Student: The target is 4a-hydroxytetrahydrobiopterin dehydratase from the Bacteroidota/Chlorobiota group, and the binder is a nanobody of 121 residues.

The target sequence is: MDKLPEEEIKRLLTELPGWEYDGKSIKKIFSAKNYPAAMGFVTAIGGICQRKNHHPDFILMKFREIEVSFSTHSAGGITEKDIEIAKELENLPL

The starting nanobody is: EVQLVESGGGLVQPGGSLRLSCAASGRNISRYSMGWFRQAPGKGRELVASIGRLGLLTYYPDSVEGRFTISRDNAKRMVYLQMNSLRAEDTAVYYCAAKSVYSSSKNYDYWGQGTQVTVSS

Predicted starting complex, target first:
Amino acid sequence: MDKLPEEEIKRLLTELPGWEYDGKSIKKIFSAKNYPAAMGFVTAIGGICQRKNHHPDFILMKFREIEVSFSTHSAGGITEKDIEIAKELENLPL
Amino acid sequence: EVQLVESGGGLVQPGGSLRLSCAASGRNISRYSMGWFRQAPGKGRELVASIGRLGLLTYYPDSVEGRFTISRDNAKRMVYLQMNSLRAEDTAVYYCAAKSVYSSSKNYDYWGQGTQVTVSS
Repeated sequence: MDKLPEEEIKRLLTELPGWEYDGKSIKKIFSAKNYPAAMGFVTAIGGICQRKNHHPDFILMKFREIEVSFSTHSAGGITEKDIEIAKELENLPL
Repeated sequence: EVQLVESGGGLVQPGGSLRLSCAASGRNISRYSMGWFRQAPGKGRELVASIGRLGLLTYYPDSVEGRFTISRDNAKRMVYLQMNSLRAEDTAVYYCAAKSVYSSSKNYDYWGQGTQVTVSS
């Protein structure tokens, strides 16, 4: 799995509102309606990532706010796996 | 709430440069994607630059690519638009806009009142 060039990452992210690129990873902050919904969302992320055998750099939960970060460490950057996970997360209900 | 105030507009000759500033107050803009739009008389608003909350993900339409540069300073709560090689067709009212990073919508939630840029001989 080869890392994506920066120009390709930026182009792909134009179709993923709220996803950001920080030079090393792609990230998004989600906001849930309340704390139980945030916990459910985190659990759903965990399930998707385990099924796809591709895990985030981190999931950071601050009450109702959930930040996720994805990169492909073995490729030294961002790969299509990271983009596909981001697309899957966008299909989750909040 | 986010309140946005643009400044830096004015009259400039073709080929000239201007730097627009957008000061944000109210909530911190670190949770917002920011954009600059323009609207010429009788036309709709057109996005001319956008920038993600981390400052690296930028977008420009072909009409301004290579001439305009958006940047942001979250600590100072400022967004900037550097406009170079200005042309008569760049004449418009320029608006700063903010969109929550929590939204999946392409619509911007908060808008400034605008600053006039006029490119004329």

What is the site like?

Tutor: It spans strands carrying target residues W19 to Y21, K28 to S31 and E65, helical stretches around K10 and E90, and nearby loops that include P17 and L94. Every structure and outcome here comes from computation, with no binding measurements behind it. Each mutant is compared with the parent sequence, meaning the best design so far. At first that is the starting nanobody, which has no reliable placement on the target.

Student: What does R53->I do in the binder's CDR2?

Tutor: It is predicted to weaken binding. A long, positive side chain gives way to a branched hydrophobic one, but neither version settles convincingly on the target, so I cannot point to a lost contact.

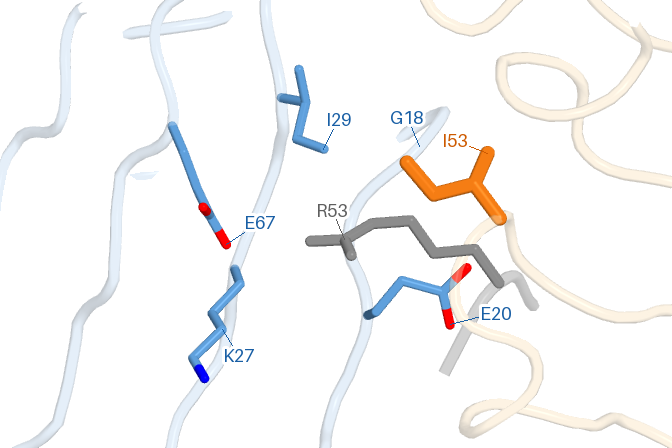
Binder replacement R53->I, with the old side chain in gray, the new one in orange, and target residues G18, E20, K27, I29 and E67 in blue. The close-ups each come from a single predicted structure, whose polar contacts are dashed; the description keeps to bonds found in a majority of the models.

Student: And a small polar residue there, R53->S?

Tutor: This too is predicted to impair binding. Serine can form hydrogen bonds but lacks arginine's reach and charge. The placement is still uncertain, and the parent sequence keeps R53.

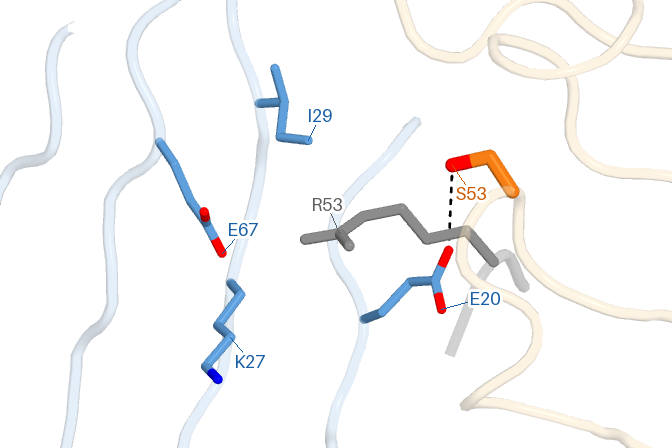
Binder replacement R53->S with target residues E20, K27, I29 and E67.

Student: How about Y102->W in CDR3?

Tutor: Tryptophan is predicted to weaken binding. It keeps an aromatic face while enlarging the ring system and dropping the hydroxyl. Without a trustworthy complex, I cannot say which difference matters.

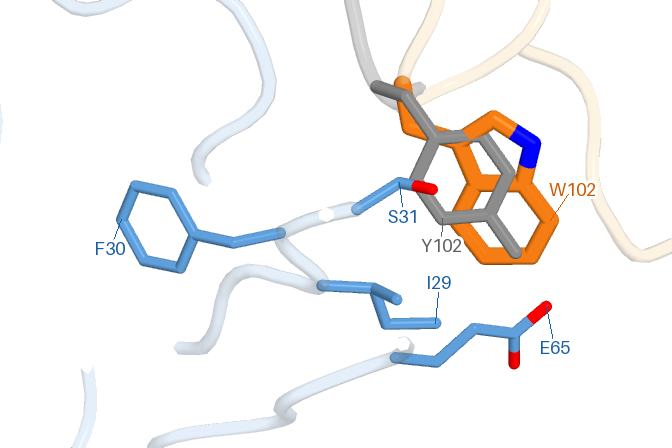
Binder replacement Y102->W beside target residues I29, F30, S31 and E65.

Student: What happens with L54->Y in CDR2?

Tutor: That replacement is predicted to impair binding. Leucine becomes a bulkier aromatic residue with a polar tip, and the nanobody's position remains unresolved.

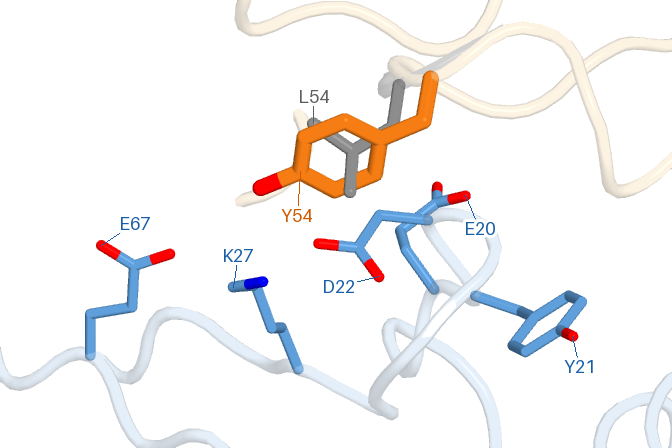
Binder replacement L54->Y with target residues E20, Y21, D22, K27 and E67.

Student: And L54->H?

Tutor: Histidine is also predicted to weaken binding. Its ring is smaller and more polar than tyrosine's, but there are no dependable contacts to explain either result. The binder retains L54.

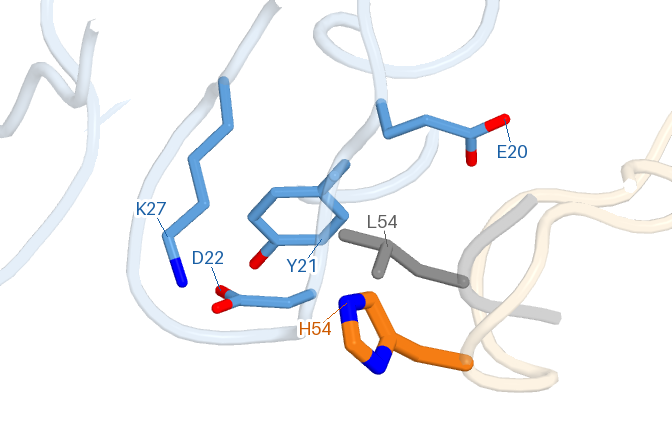
Binder replacement L54->H with target residues E20, Y21, D22 and K27.

Student: What comes of V101->M in CDR3?

Tutor: It is predicted to impair binding. Methionine is hydrophobic like valine, though longer and more flexible. Where that extra length would go is unclear, since this mutant has no settled orientation.

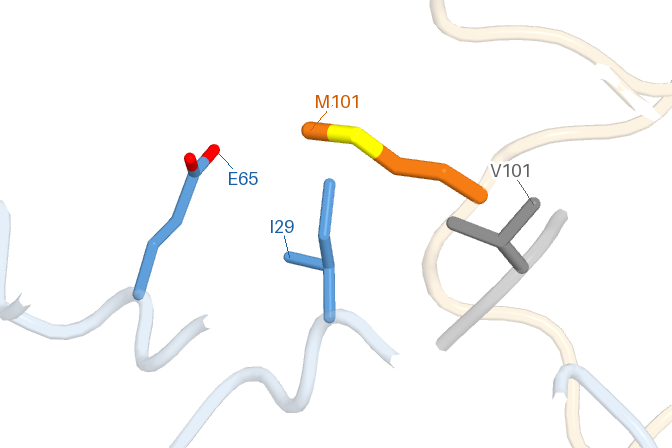
Binder replacement V101->M beside target residues I29 and E65.

Student: What about methionine further along that loop, S104->M?

Tutor: The replacement is predicted to weaken binding. It trades a small hydroxyl-bearing side chain for a long nonpolar one, and the modelled complex remains too doubtful to interpret.

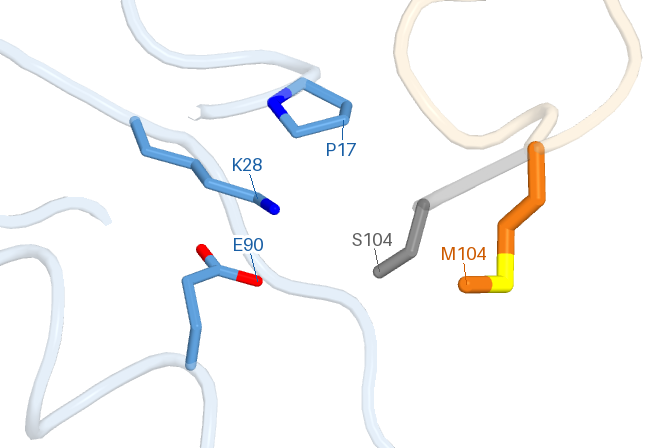
Binder replacement S104->M with target residues P17, K28 and E90.

Student: How does Y102->H fare?

Tutor: Like tryptophan, histidine is predicted to impair binding. Both a larger and a smaller ring fall behind tyrosine, which suggests that aromatic character alone is insufficient, although the geometry is uncertain.

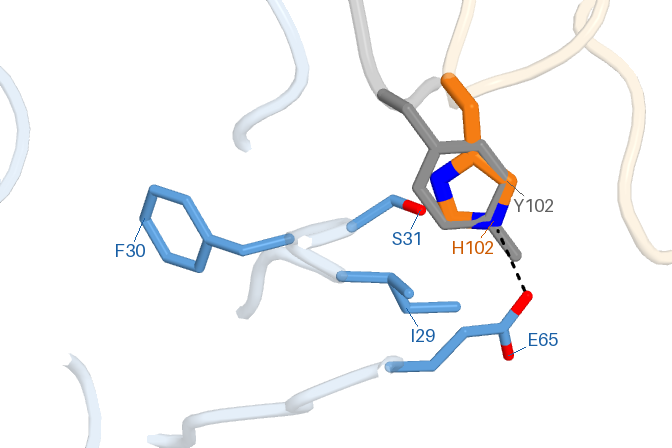
Binder replacement Y102->H beside target residues I29, F30, S31 and E65.

Student: In CDR1, what is the effect of R31->I?

Tutor: It is predicted to weaken binding. The loop loses a positive charge and gains a hydrophobic group, but no credible arrangement of the two proteins emerges to show why that matters.

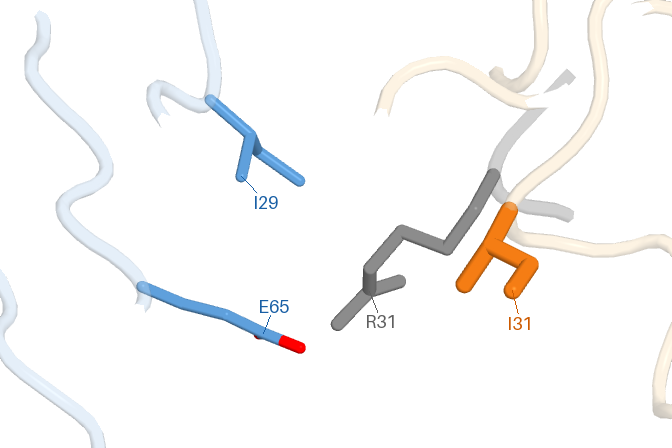
Binder replacement R31->I with target residues I29 and E65.

Student: And Y102->S?

Tutor: Serine is predicted to impair binding. Keeping a hydroxyl without the ring apparently does not substitute for tyrosine, though again the placement is unreliable. The parent sequence is still the starting nanobody.

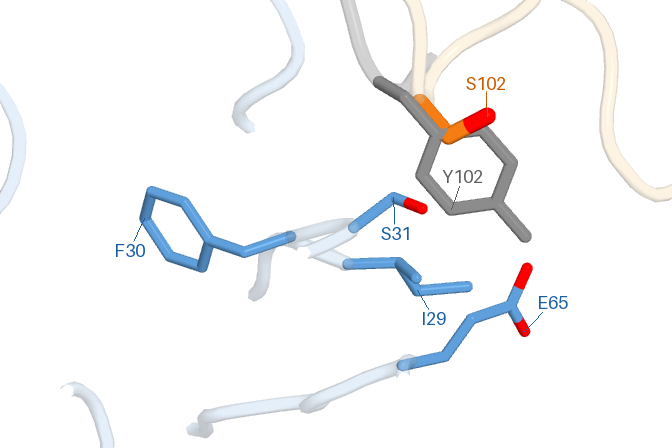
Binder replacement Y102->S beside target residues I29, F30, S31 and E65.

Student: What does S104->R do?

Tutor: It is predicted to strengthen binding greatly, and this mutant becomes the parent sequence. With serine the nanobody has no definite placement, and with arginine it has one. Binder R104 forms a salt bridge with target E90, hydrogen bonds to the backbone of target L89, E90 and L92, and rests against E90 and L94.

Here a target helix gives way to a loop. Such places often expose backbone carbonyls, which suit arginine's positive, hydrogen-donating tip. I infer that this anchors CDR3 and outweighs repulsion from target K28 nearby. Methionine offers length without that polar chemistry.

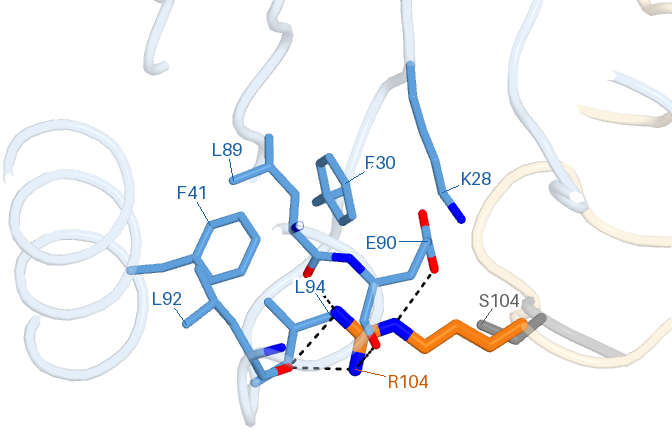
Binder replacement S104->R among target residues K28, F30, F41, L89, E90, L92 and L94.

Student: On that parent sequence, what about R53->V?

Tutor: It is predicted to weaken binding severely. In the parent sequence, binder R53 makes a salt bridge with target E67, lies against target E20 and forms a backbone hydrogen bond with it. With valine, the nanobody loses its reliable placement altogether. Isoleucine, serine and valine all lack arginine's length and charge, so one or both probably matter beside these acidic residues. R53 stays.

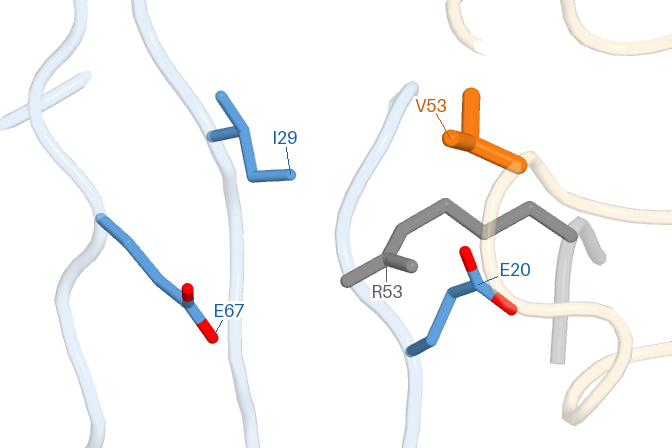
Binder replacement R53->V with target residues E20, I29 and E67.

Student: What follows from K99->R in CDR3?

Tutor: Arginine is predicted to improve binding, and it is carried forward. Lysine only grazes target P17, whereas arginine sits against it. The charge is unchanged, so the benefit may come from the broad, flat guanidinium group offering more surface to the proline ring. Elsewhere, binder R31 loses its packing against target I29, yet the balance is favorable.

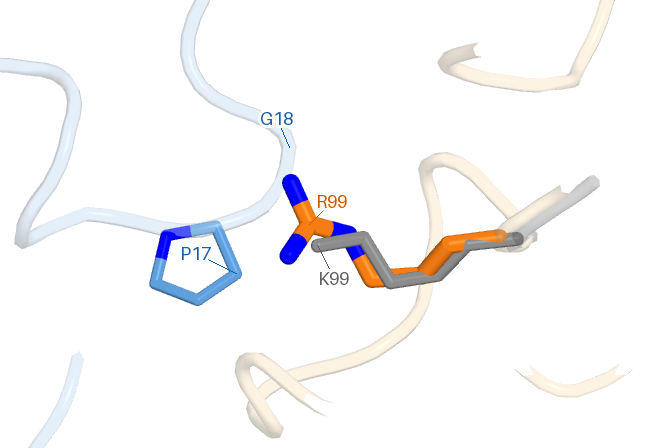
Binder replacement K99->R beside target residues P17 and G18.

Student: How does L57->F in CDR2 compare?

Tutor: It is predicted to strengthen binding and joins the parent sequence. Leucine contacts target K10 and L13. Phenylalanine keeps both and also reaches target E20 and Y21, so its larger ring seems to span the surface between helix and strand. Even charged residues have carbon stems that a ring can lean on.

Binder T58 also gains a backbone hydrogen bond to target K10, while packing is lost between binder R53 and target E20, and between binder L56 and target D22.

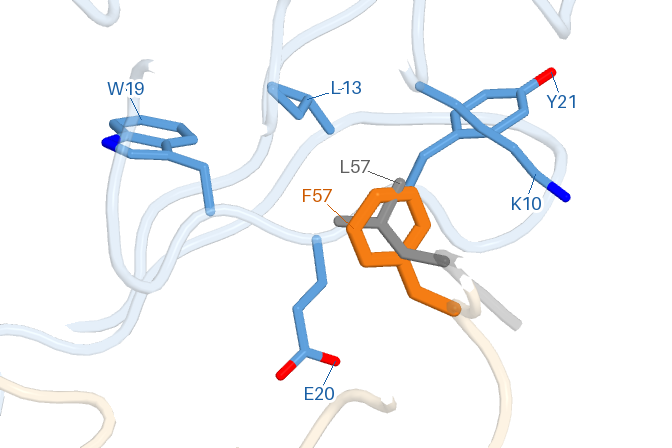
Binder replacement L57->F among target residues K10, L13, W19, E20 and Y21.

Student: And V101->L?

Tutor: Leucine is predicted to impair binding sharply, so valine is retained. Binder V101 only brushes target G18, E20, K28 and I29, and leucine makes fuller contact with I29. However, binder F57 loses its contact with target Y21, and binder T58 loses its hydrogen bond to target K10. A larger side chain may shift the nanobody and disturb CDR2, which would also be consistent with the methionine result. A local gain has to be weighed against the whole interface.

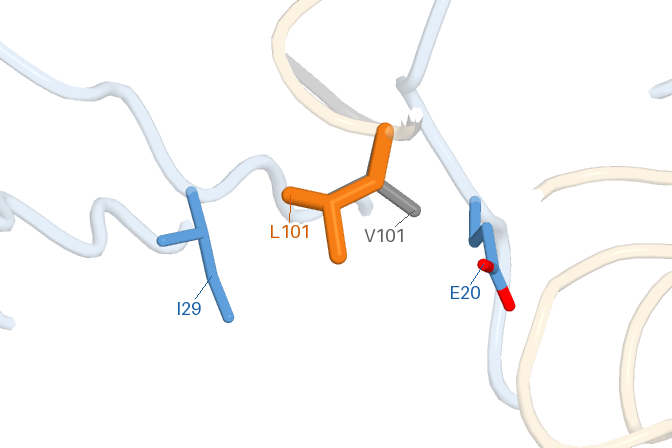
Binder replacement V101->L with target residues E20 and I29.

Student: What does L56->I do in CDR2?

Tutor: This replacement is predicted to improve binding, and the parent sequence takes it on. Leucine makes only glancing contact with target Y21 and D22, while isoleucine fits against D22. The two side chains are isomers, so shape is the likely reason: branching nearer the backbone may put the same bulk closer to the target loop.

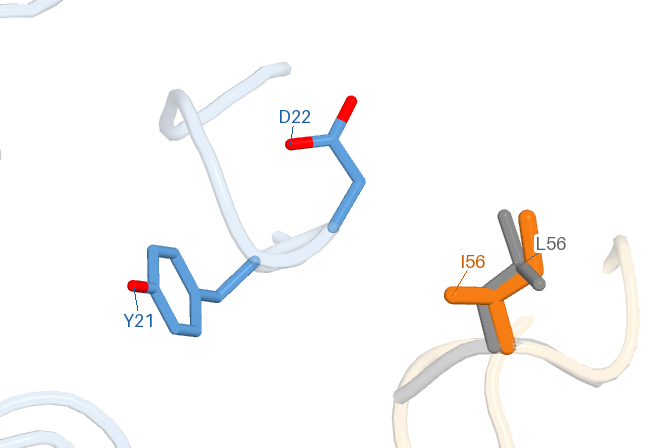
Binder replacement L56->I beside target residues Y21 and D22.

Student: What about R104->N?

Tutor: It is predicted to weaken binding greatly, and R104 remains. Asparagine merely skims target P17, K28 and E90. Gone are the salt bridge to target E90, the hydrogen bonds to the backbone of L89, E90 and L92, and the packing against E90 and L94. Binder S103 also loses its backbone hydrogen bond to target K28. Asparagine removes the like-charge pairing with K28, but it appears to lack the reach and charge this spot calls for.

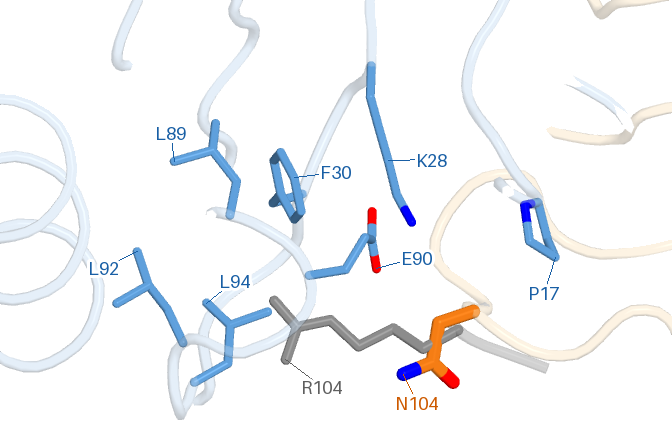
Binder replacement R104->N among target residues P17, K28, F30, L89, E90, L92 and L94.

Student: How does V101->D fare?

Tutor: Aspartate is predicted to impair binding severely, and it is not kept. Valine lightly touches target G18, K28 and I29 in this parent sequence, whereas aspartate places a negative charge close to target E20. Repulsion is a plausible cause. Together with methionine and leucine, it suggests that this position needs to be both small and uncharged.

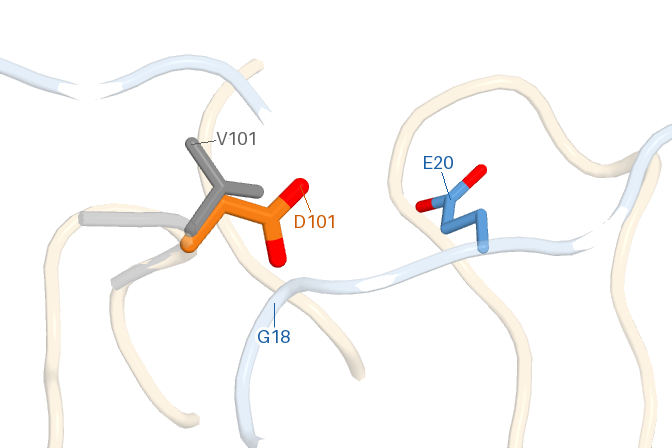
Binder replacement V101->D with target residues G18 and E20.

Student: Which design comes out best overall?

Tutor: The mutant carrying L56->I/L57->F/K99->R/S104->R. That combination is predicted to strengthen binding greatly relative to the start, and its interface is modelled with confidence.

Its sequence is: EVQLVESGGGLVQPGGSLRLSCAASGRNISRYSMGWFRQAPGKGRELVASIGRLGIFTYYPDSVEGRFTISRDNAKRMVYLQMNSLRAEDTAVYYCAARSVYSRSKNYDYWGQGTQVTVSS

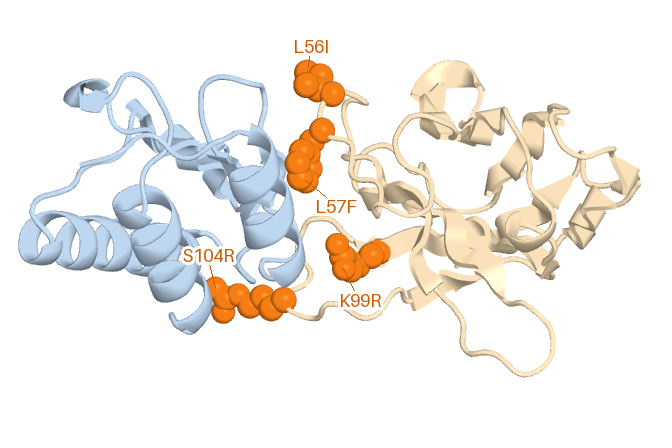
The whole final complex, with the target in pale blue, the binder in pale orange and the side chains that differ from the start as orange spheres.

Student: So what does this target want from a binder?

Tutor: Above all, the predictions favor arginine at binder position 104, long enough to reach target E90 and the backbone around it. Other positive side chains meet acidic partners too: binder R31 pairs with target E65, and binder K106 with target E15. Both K106 and the binder's R99 lie against target P17. Tyrosine is preferred at binder position 102, where it covers target I29, F30 and S31 and hydrogen bonds to E65.

In CDR2, they favor an aromatic F57 between the target's helix and strand and a branched I56 against target D22, with binder Y59 resting on target K10 and T14. Binder R53 is worth keeping, although in the final complex it contacts target E20 and I29 without the earlier salt bridge to E67.

The predictions argue against shorter, neutral residues at binder positions 53 and 104, and against extra bulk or negative charge at 101. With less structural support, they also disfavor isoleucine at 31, tyrosine or histidine at 54, and giving up the tyrosine at 102.